Engineer: The target is a type II toxin-antitoxin system RelE/ParE family toxin from Phenylobacterium sp.: MAYRFSRKAAEDLENLYLYGAATFGVARAELYVAGLVEALEFLSHFPMAARARPELGPATRGHPYRSHIIFYRPDGANIFIQRIRHGGEDWQTIDA

The starting binder is a 120-residue nanobody: QVKLQQSGGGLVQPGGSLRLSCAASESALSASSVGWYRQAPGNQRELVATILGRVPEWYADSVKGRFTISRDNAKNTVYLQMNNLEPGDTAVYYCNLKTARPGLKRIDYWGQGTQVTVSS

In silico complex, binder last:
Amino acid sequence: MAYRFSRKAAEDLENLYLYGAATFGVARAELYVAGLVEALEFLSHFPMAARARPELGPATRGHPYRSHIIFYRPDGANIFIQRIRHGGEDWQTIDA
Amino acid sequence: QVKLQQSGGGLVQPGGSLRLSCAASESALSASSVGWYRQAPGNQRELVATILGRVPEWYADSVKGRFTISRDNAKNTVYLQMNNLEPGDTAVYYCNLKTARPGLKRIDYWGQGTQVTVSS
Repeated sequence: MAYRFSRKAAEDLENLYLYGAATFGVARAELYVAGLVEALEFLSHFPMAARARPELGPATRGHPYRSHIIFYRPDGANIFIQRIRHGGEDWQTIDA
Repeated sequence: QVKLQQSGGGLVQPGGSLRLSCAASESALSASSVGWYRQAPGNQRELVATILGRVPEWYADSVKGRFTISRDNAKNTVYLQMNNLEPGDTAVYYCNLKTARPGLKRIDYWGQGTQVTVSS
């Protein structure tokens, strides 16, 4: 794969899927995450596309996707997904 | 109540392959996160791989490129294909299924465990 998840980002994705499946149904949750995966693929090809967020960490960038924000950093030929946070959350720190 | 029945472990030489199976008693896989954990003697249980429905797989660095998680929703079964096995892969492997219900706490279900031993 052209991207890797931190342990915390993998948990973030698991939580948003389980919440979405329970709340809106499996079909909507799968579509939401499929679009998120498309965003990850895009970022892996254009790792500098998202806005730099140096206040959140060295080399950290944030890419909005629907109601979430994908926080990542470039990582050689790949990208490293640090967190996937809900846009309405207070994310003054990124600790992945 | 979901029950998870594991199979497929055993003794194998280094470089060999095994496929672990985890059969769920109900068709709950499509609404669930599924993972494989392992625990070697004297160590804490560690996450090896996870899969969310049809969407991205996550692998621990120690197994990436060698292990593949997959699921067959028609058979309510999750698999872990383990290739190029090393002595460090020796452990008891557990499958785990996580579900969520609106307004309720998450529920974790665990398989009974399956021994994998890699020894020449």

Where do they meet?

Analyst: Mainly on the target's helical residues between R7 and V37, plus strand residues R4 and F5. Numbering is sequential along each chain, not an antibody scheme. All structures and outcomes here are computed predictions, not measurements.

Engineer: Binder R101 in CDR3 grazes target A22. Will R101F let the binder engage more strongly?

Analyst: No, about as strongly in the prediction. Phenylalanine also just grazes A22, suggesting a peripheral position, while binder V55 gains target L13. The starting design remains the current lead.

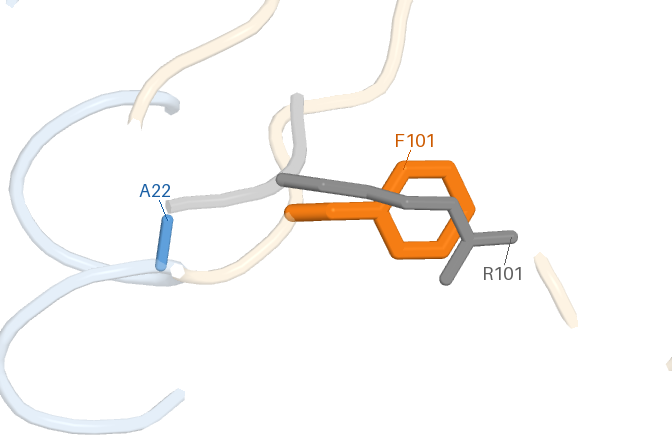
R101F beside target A22, with the old side chain gray, the new one orange and target residues blue. The close-ups each come from a single predicted structure, whose polar contacts are dashed; the description keeps to bonds found in a majority of the models.

Engineer: Binder S32 in CDR1 brushes target Y17 and L18, and K98 in CDR3 rests against target E14. Does S32H with K98Q bind better?

Analyst: No, predicted binding is far worse, and no reliable pose emerges. Crowding at 32 or losing positive charge near E14 could be responsible.

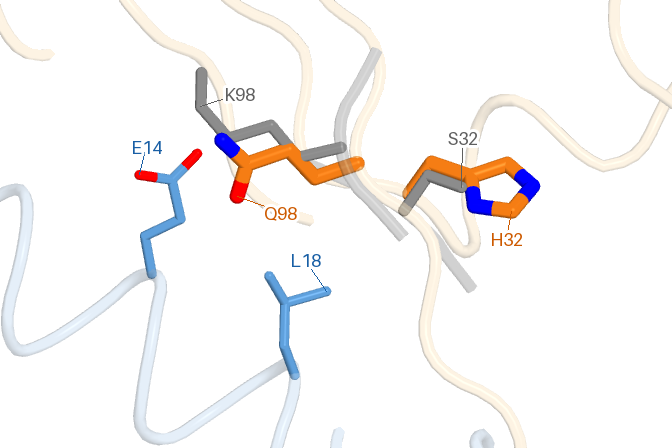
S32H and K98Q with target E14 and L18.

Engineer: Binder W58 in CDR2 hydrogen-bonds to target F5's backbone and lies against F5, R7 and A10. What would you expect from W58H?

Analyst: Probably no change. Histidine makes no lasting contact, but binder L52 gains target V33, which may compensate.

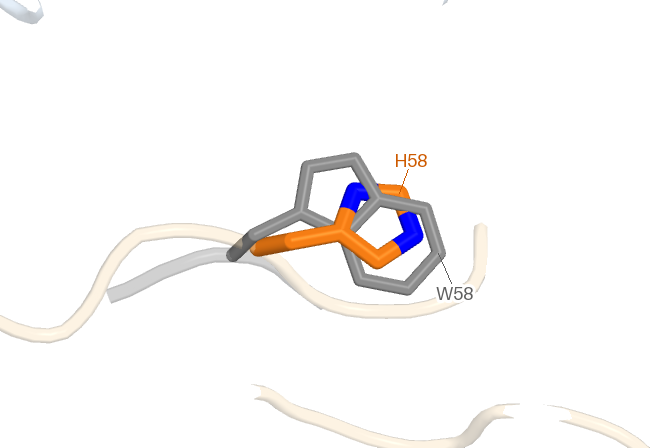
W58H, with the old binder laid onto the new pose and no target residue close enough to draw.

Engineer: Binder R54 in CDR2 forms a salt bridge with target E30. Does R54L affect binding?

Analyst: It doesn't appear to in the prediction. Leucine only skims E30, and binder E57 gains target A10. The bridge seems dispensable.

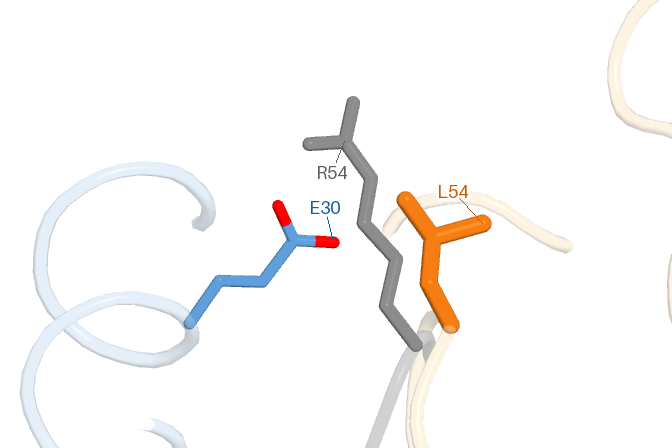
R54L beside target E30.

Engineer: In CDR3, binder P102 grazes target A22, while binder R106 hydrogen-bonds to target N15 and contacts L18. Does binding drop with P102V and R106D?

Analyst: No, it is predicted to stay level. Valine settles against A22, perhaps offsetting aspartate's loss of the hydrogen bond and most of the L18 contact.

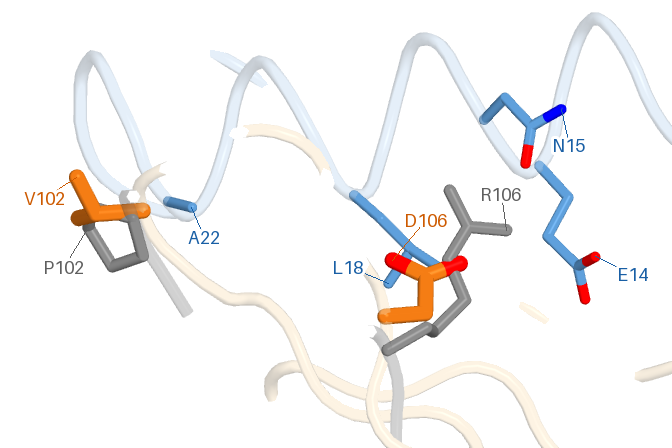
P102V and R106D with target E14, N15, L18 and A22.

Engineer: How would you categorise W58M, replacing the binder's ring against target F5, R7 and A10?

Analyst: Affinity-neutral, as modelled. Methionine contacts target F5 and L13 without the hydrogen bond, and binder S30 loses its backbone bond to target Y17. The new hydrophobic contact may balance those losses.

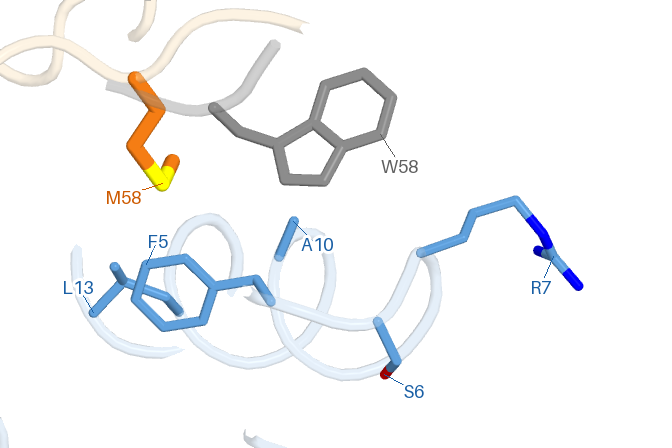
W58M with target F5, R7, A10 and L13.

Engineer: Binder S30 in CDR1 makes that backbone bond to target Y17. Will S30M engage more strongly?

Analyst: No, computed strength is similar. Methionine reaches target V26 and the bond disappears, apparently an even trade.

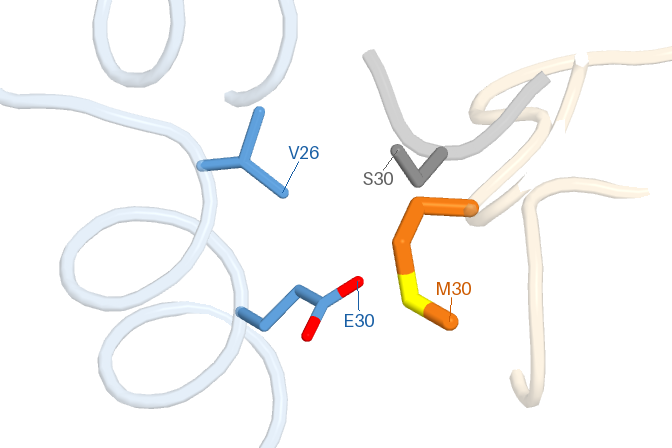
S30M with target V26 and E30.

Engineer: Binder L52 in CDR2 sits against target L13, E14 and Y17. Does L52I improve binding when paired with W58E, which removes the ring beside target F5?

Analyst: No, predicted binding stays about the same. Isoleucine keeps leucine's partners, glutamate merely brushes target F5 and A10, and binder S30 gains target V26. Preserved hydrophobic packing at 52 may hold things steady.

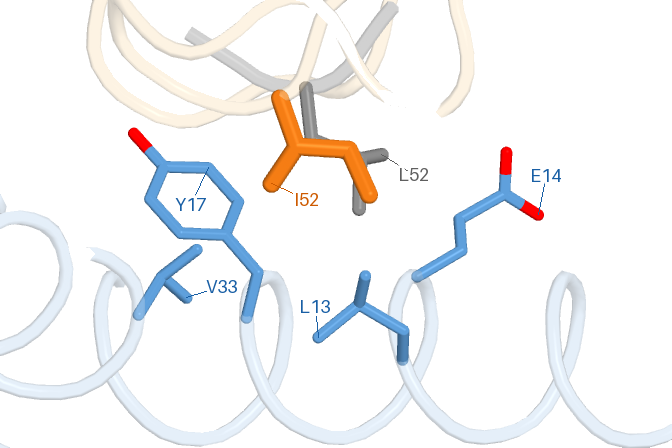
L52I with target L13, E14, Y17 and V33.

Engineer: Binder R54 pairs with target E30, and binder K98 contacts target E14. What should R54K with K98W do?

Analyst: Probably weaken binding greatly, with no dependable pose predicted. Since 54 tolerates leucine, suspicion falls on the bulky, uncharged tryptophan, though that edit isn't isolated.

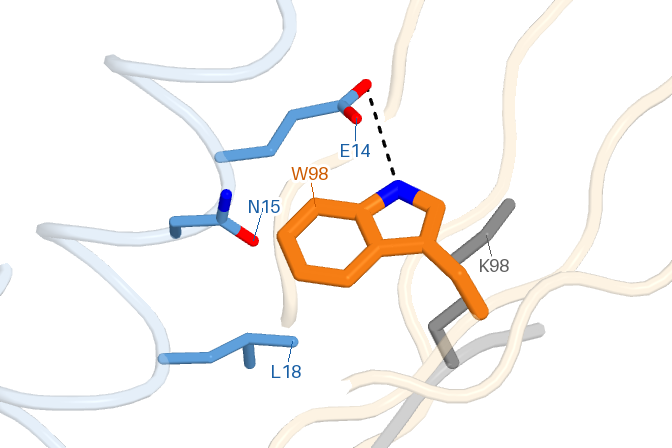
K98W with target E14, N15 and L18.

Engineer: Does S30Y, at the binder's backbone bond to target Y17, affect binding?

Analyst: Apparently not, by the prediction. Like methionine, tyrosine exchanges that bond for contact with target V26.

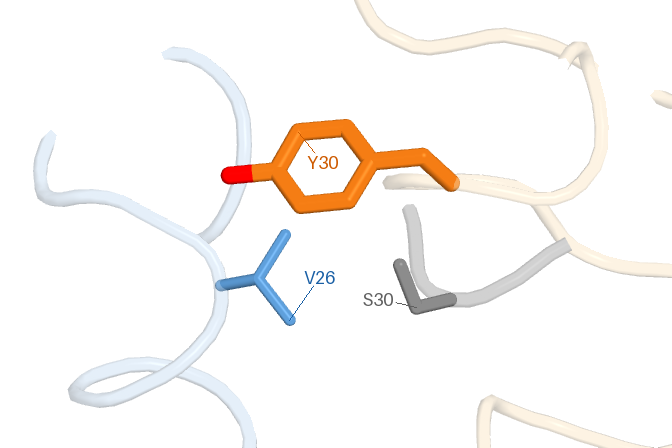
S30Y beside target V26.

Engineer: And with S30I at that same bond, does binding go down?

Analyst: No, modelled binding holds level. Isoleucine keeps the bond and adds target V26. The contacts don't explain why this brings no gain.

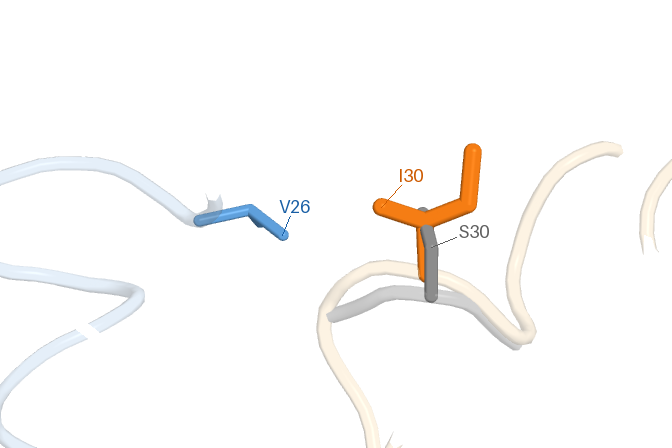
S30I beside target V26.

Engineer: Binder P102 skims target A22, and binder R106 holds target N15 and L18. How would you class P102S with R106K?

Analyst: Predicted to be affinity-neutral. Serine has no stable contact, while lysine keeps arginine's partners and adds a salt bridge to target E14. That bridge may barely repay the cost of shedding water.

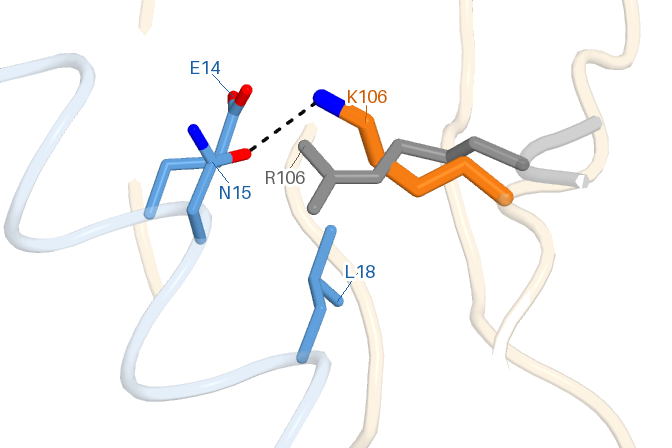
R106K with target E14, N15 and L18.

Engineer: Binder A31 in CDR1 lightly touches target Y17, L18 and V26. Will A31G engage more strongly?

Analyst: Yes, more strongly in the prediction. Glycine keeps those light contacts and also brushes target A21, while binder S30 loses its bond to Y17. Removing the methyl may let the loop settle more comfortably. This design becomes the current lead.

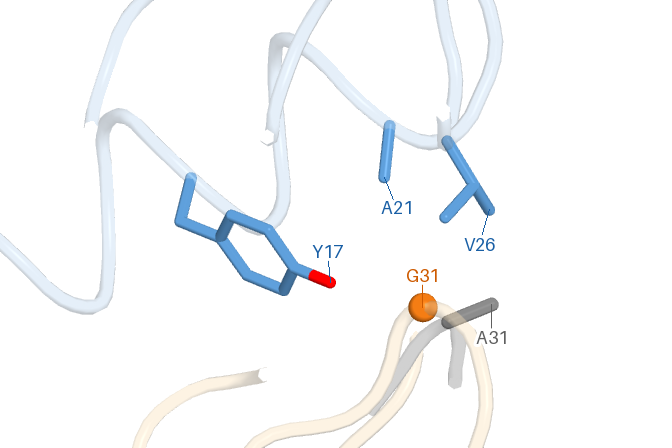
A31G with target Y17, A21 and V26.

Engineer: Here binder L52 contacts target L13, E14 and Y17, and binder R54 bridges to target E30. Does adding L52I and R54N help?

Analyst: Yes, predicted binding goes up. Isoleucine adds target V33, and asparagine has no persistent contact. Binder E57 gains target F5 and A10, while binder R106 loses a salt bridge it had to E14. CDR2 may fit more snugly, but neither edit alone can take credit. Both join A31G in the current lead.

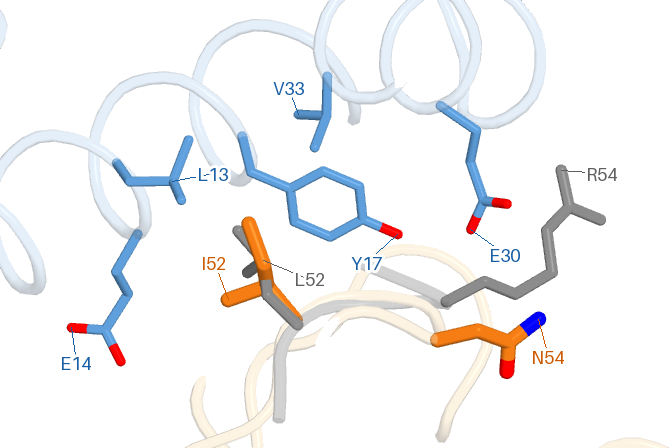
L52I and R54N with target L13, E14, Y17, E30 and V33.

Engineer: Binder S32 grazes target Y17 and L18, and binder R106 holds target N15 and L18. What do you expect from S32D with R106H?

Analyst: Probably much weaker binding, and no convincing pose is found. Position 106 accepts other residues in earlier designs, so 32 may need to stay small and neutral, though the pairing leaves doubt.

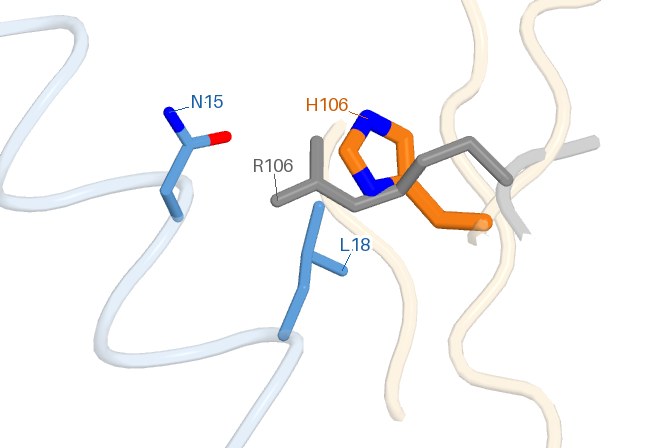
R106H with target N15 and L18.

Engineer: Binder I52 nestles among target L13, E14, Y17 and V33, and binder W58 meets target R7 and A10. Do I52K and W58D affect binding?

Analyst: They seem to: predicted binding weakens sharply, without a trustworthy pose. Burying lysine's charge in a largely hydrophobic patch is plausibly costly, and losing the ring may contribute.

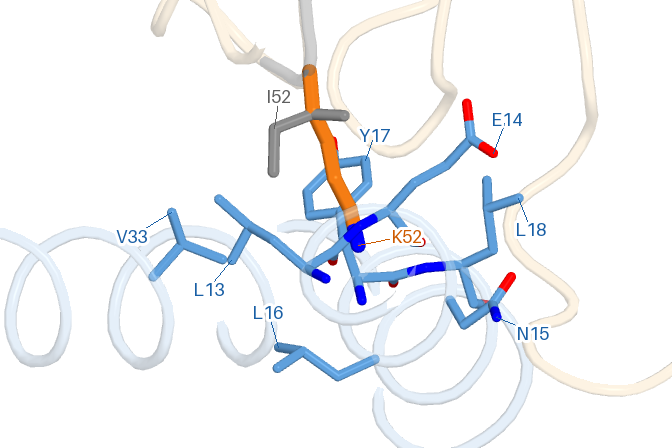
I52K laid onto the earlier design's pose, near target L13, E14, Y17 and V33.

Engineer: Binder K98 now only brushes target E14 and L18, while binder R106 holds target N15 and L18. Does binding fall with K98H and R106L?

Analyst: Yes, steeply in the prediction, leaving the pose uncertain. Removing both positive charges near acidic E14 is a possible cause.

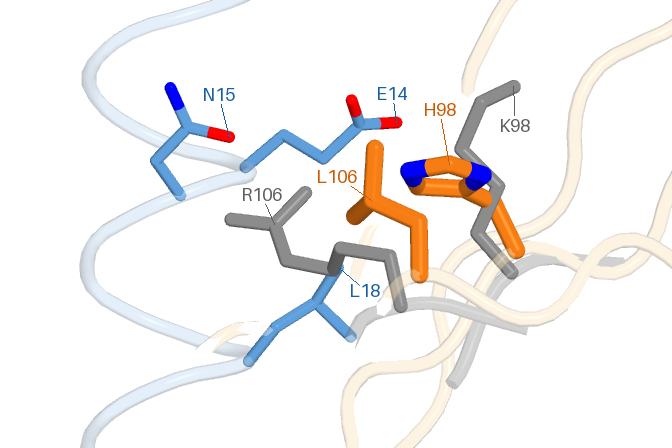
K98H and R106L laid onto the earlier design's pose, with target E14, N15 and L18.

Engineer: Binder E57 in CDR2 lies against target F5 and A10, close to target E14. How would you categorise E57T?

Analyst: Affinity-enhancing, as computed. Threonine contacts target F5 and L13. It likely relieves repulsion from E14 while offering a methyl group to hydrophobic neighbours. The current lead takes on E57T.

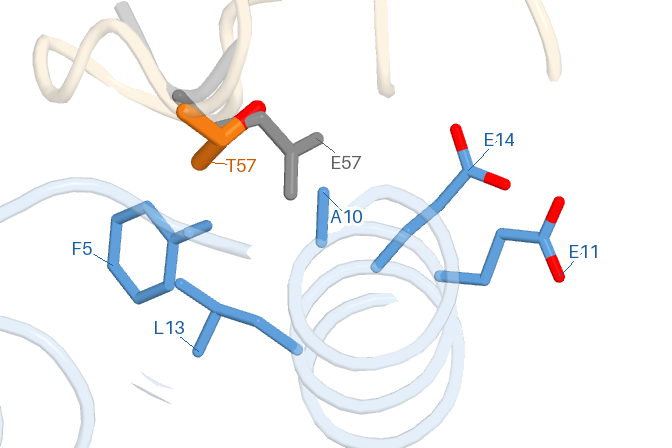
E57T with target F5, A10, E11, L13 and E14.

Engineer: Binder W58 still rests on target R7 and A10. Will W58D alone engage more strongly?

Analyst: No, less strongly by the prediction. Aspartate finds no steady partner, and the binder's framework L47 loses target R7. Since earlier designs tolerate histidine, methionine and even glutamate here, the cost may be specific to aspartate or to the edited CDR2.

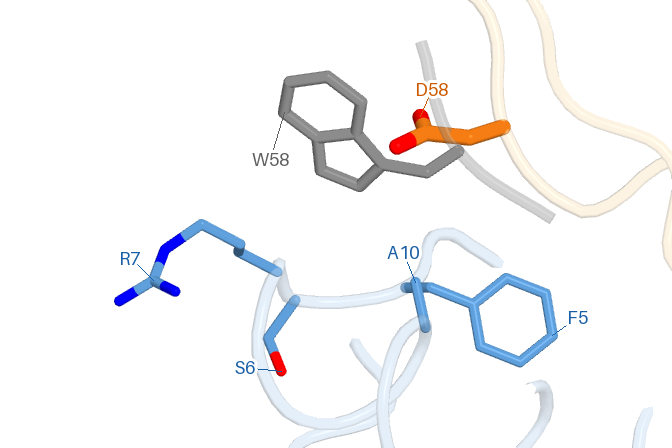
W58D with target F5, S6, R7 and A10.

Engineer: Which design comes out best?

Analyst: The one carrying A31G, L52I, R54N and E57T, predicted to bind far better than the start, with a confidently modelled interface: QVKLQQSGGGLVQPGGSLRLSCAASESALSGSSVGWYRQAPGNQRELVATIIGNVPTWYADSVKGRFTISRDNAKNTVYLQMNNLEPGDTAVYYCNLKTARPGLKRIDYWGQGTQVTVSS

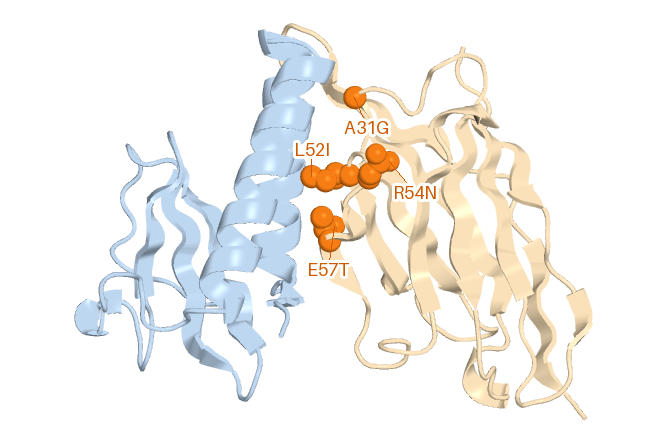
The final complex, with the target pale blue, the binder pale orange and side chains differing from the start as orange spheres.

Engineer: So what does this target want from a binder?

Analyst: The predictions favor an uncharged, largely hydrophobic CDR2 surface: binder I52 against target L13, Y17 and V33, binder V55 against target V37, binder T57 against target F5 and L13, and binder W58 against target R7 and A10. In CDR1 they favor glycine at 31, and the best design retains S33's hydrogen bond to target E14. In CDR3, binder A100 and R106 cover target L18, with R106 also bonding to target N15.

Larger side chains at binder 30 bring no predicted gain, and the salt bridge from 54 appears unnecessary. The predictions argue against glutamate at 57 and aspartate at 58. They also favor keeping binder S32 and K98 and avoiding charge at 52, although that evidence comes only from paired edits.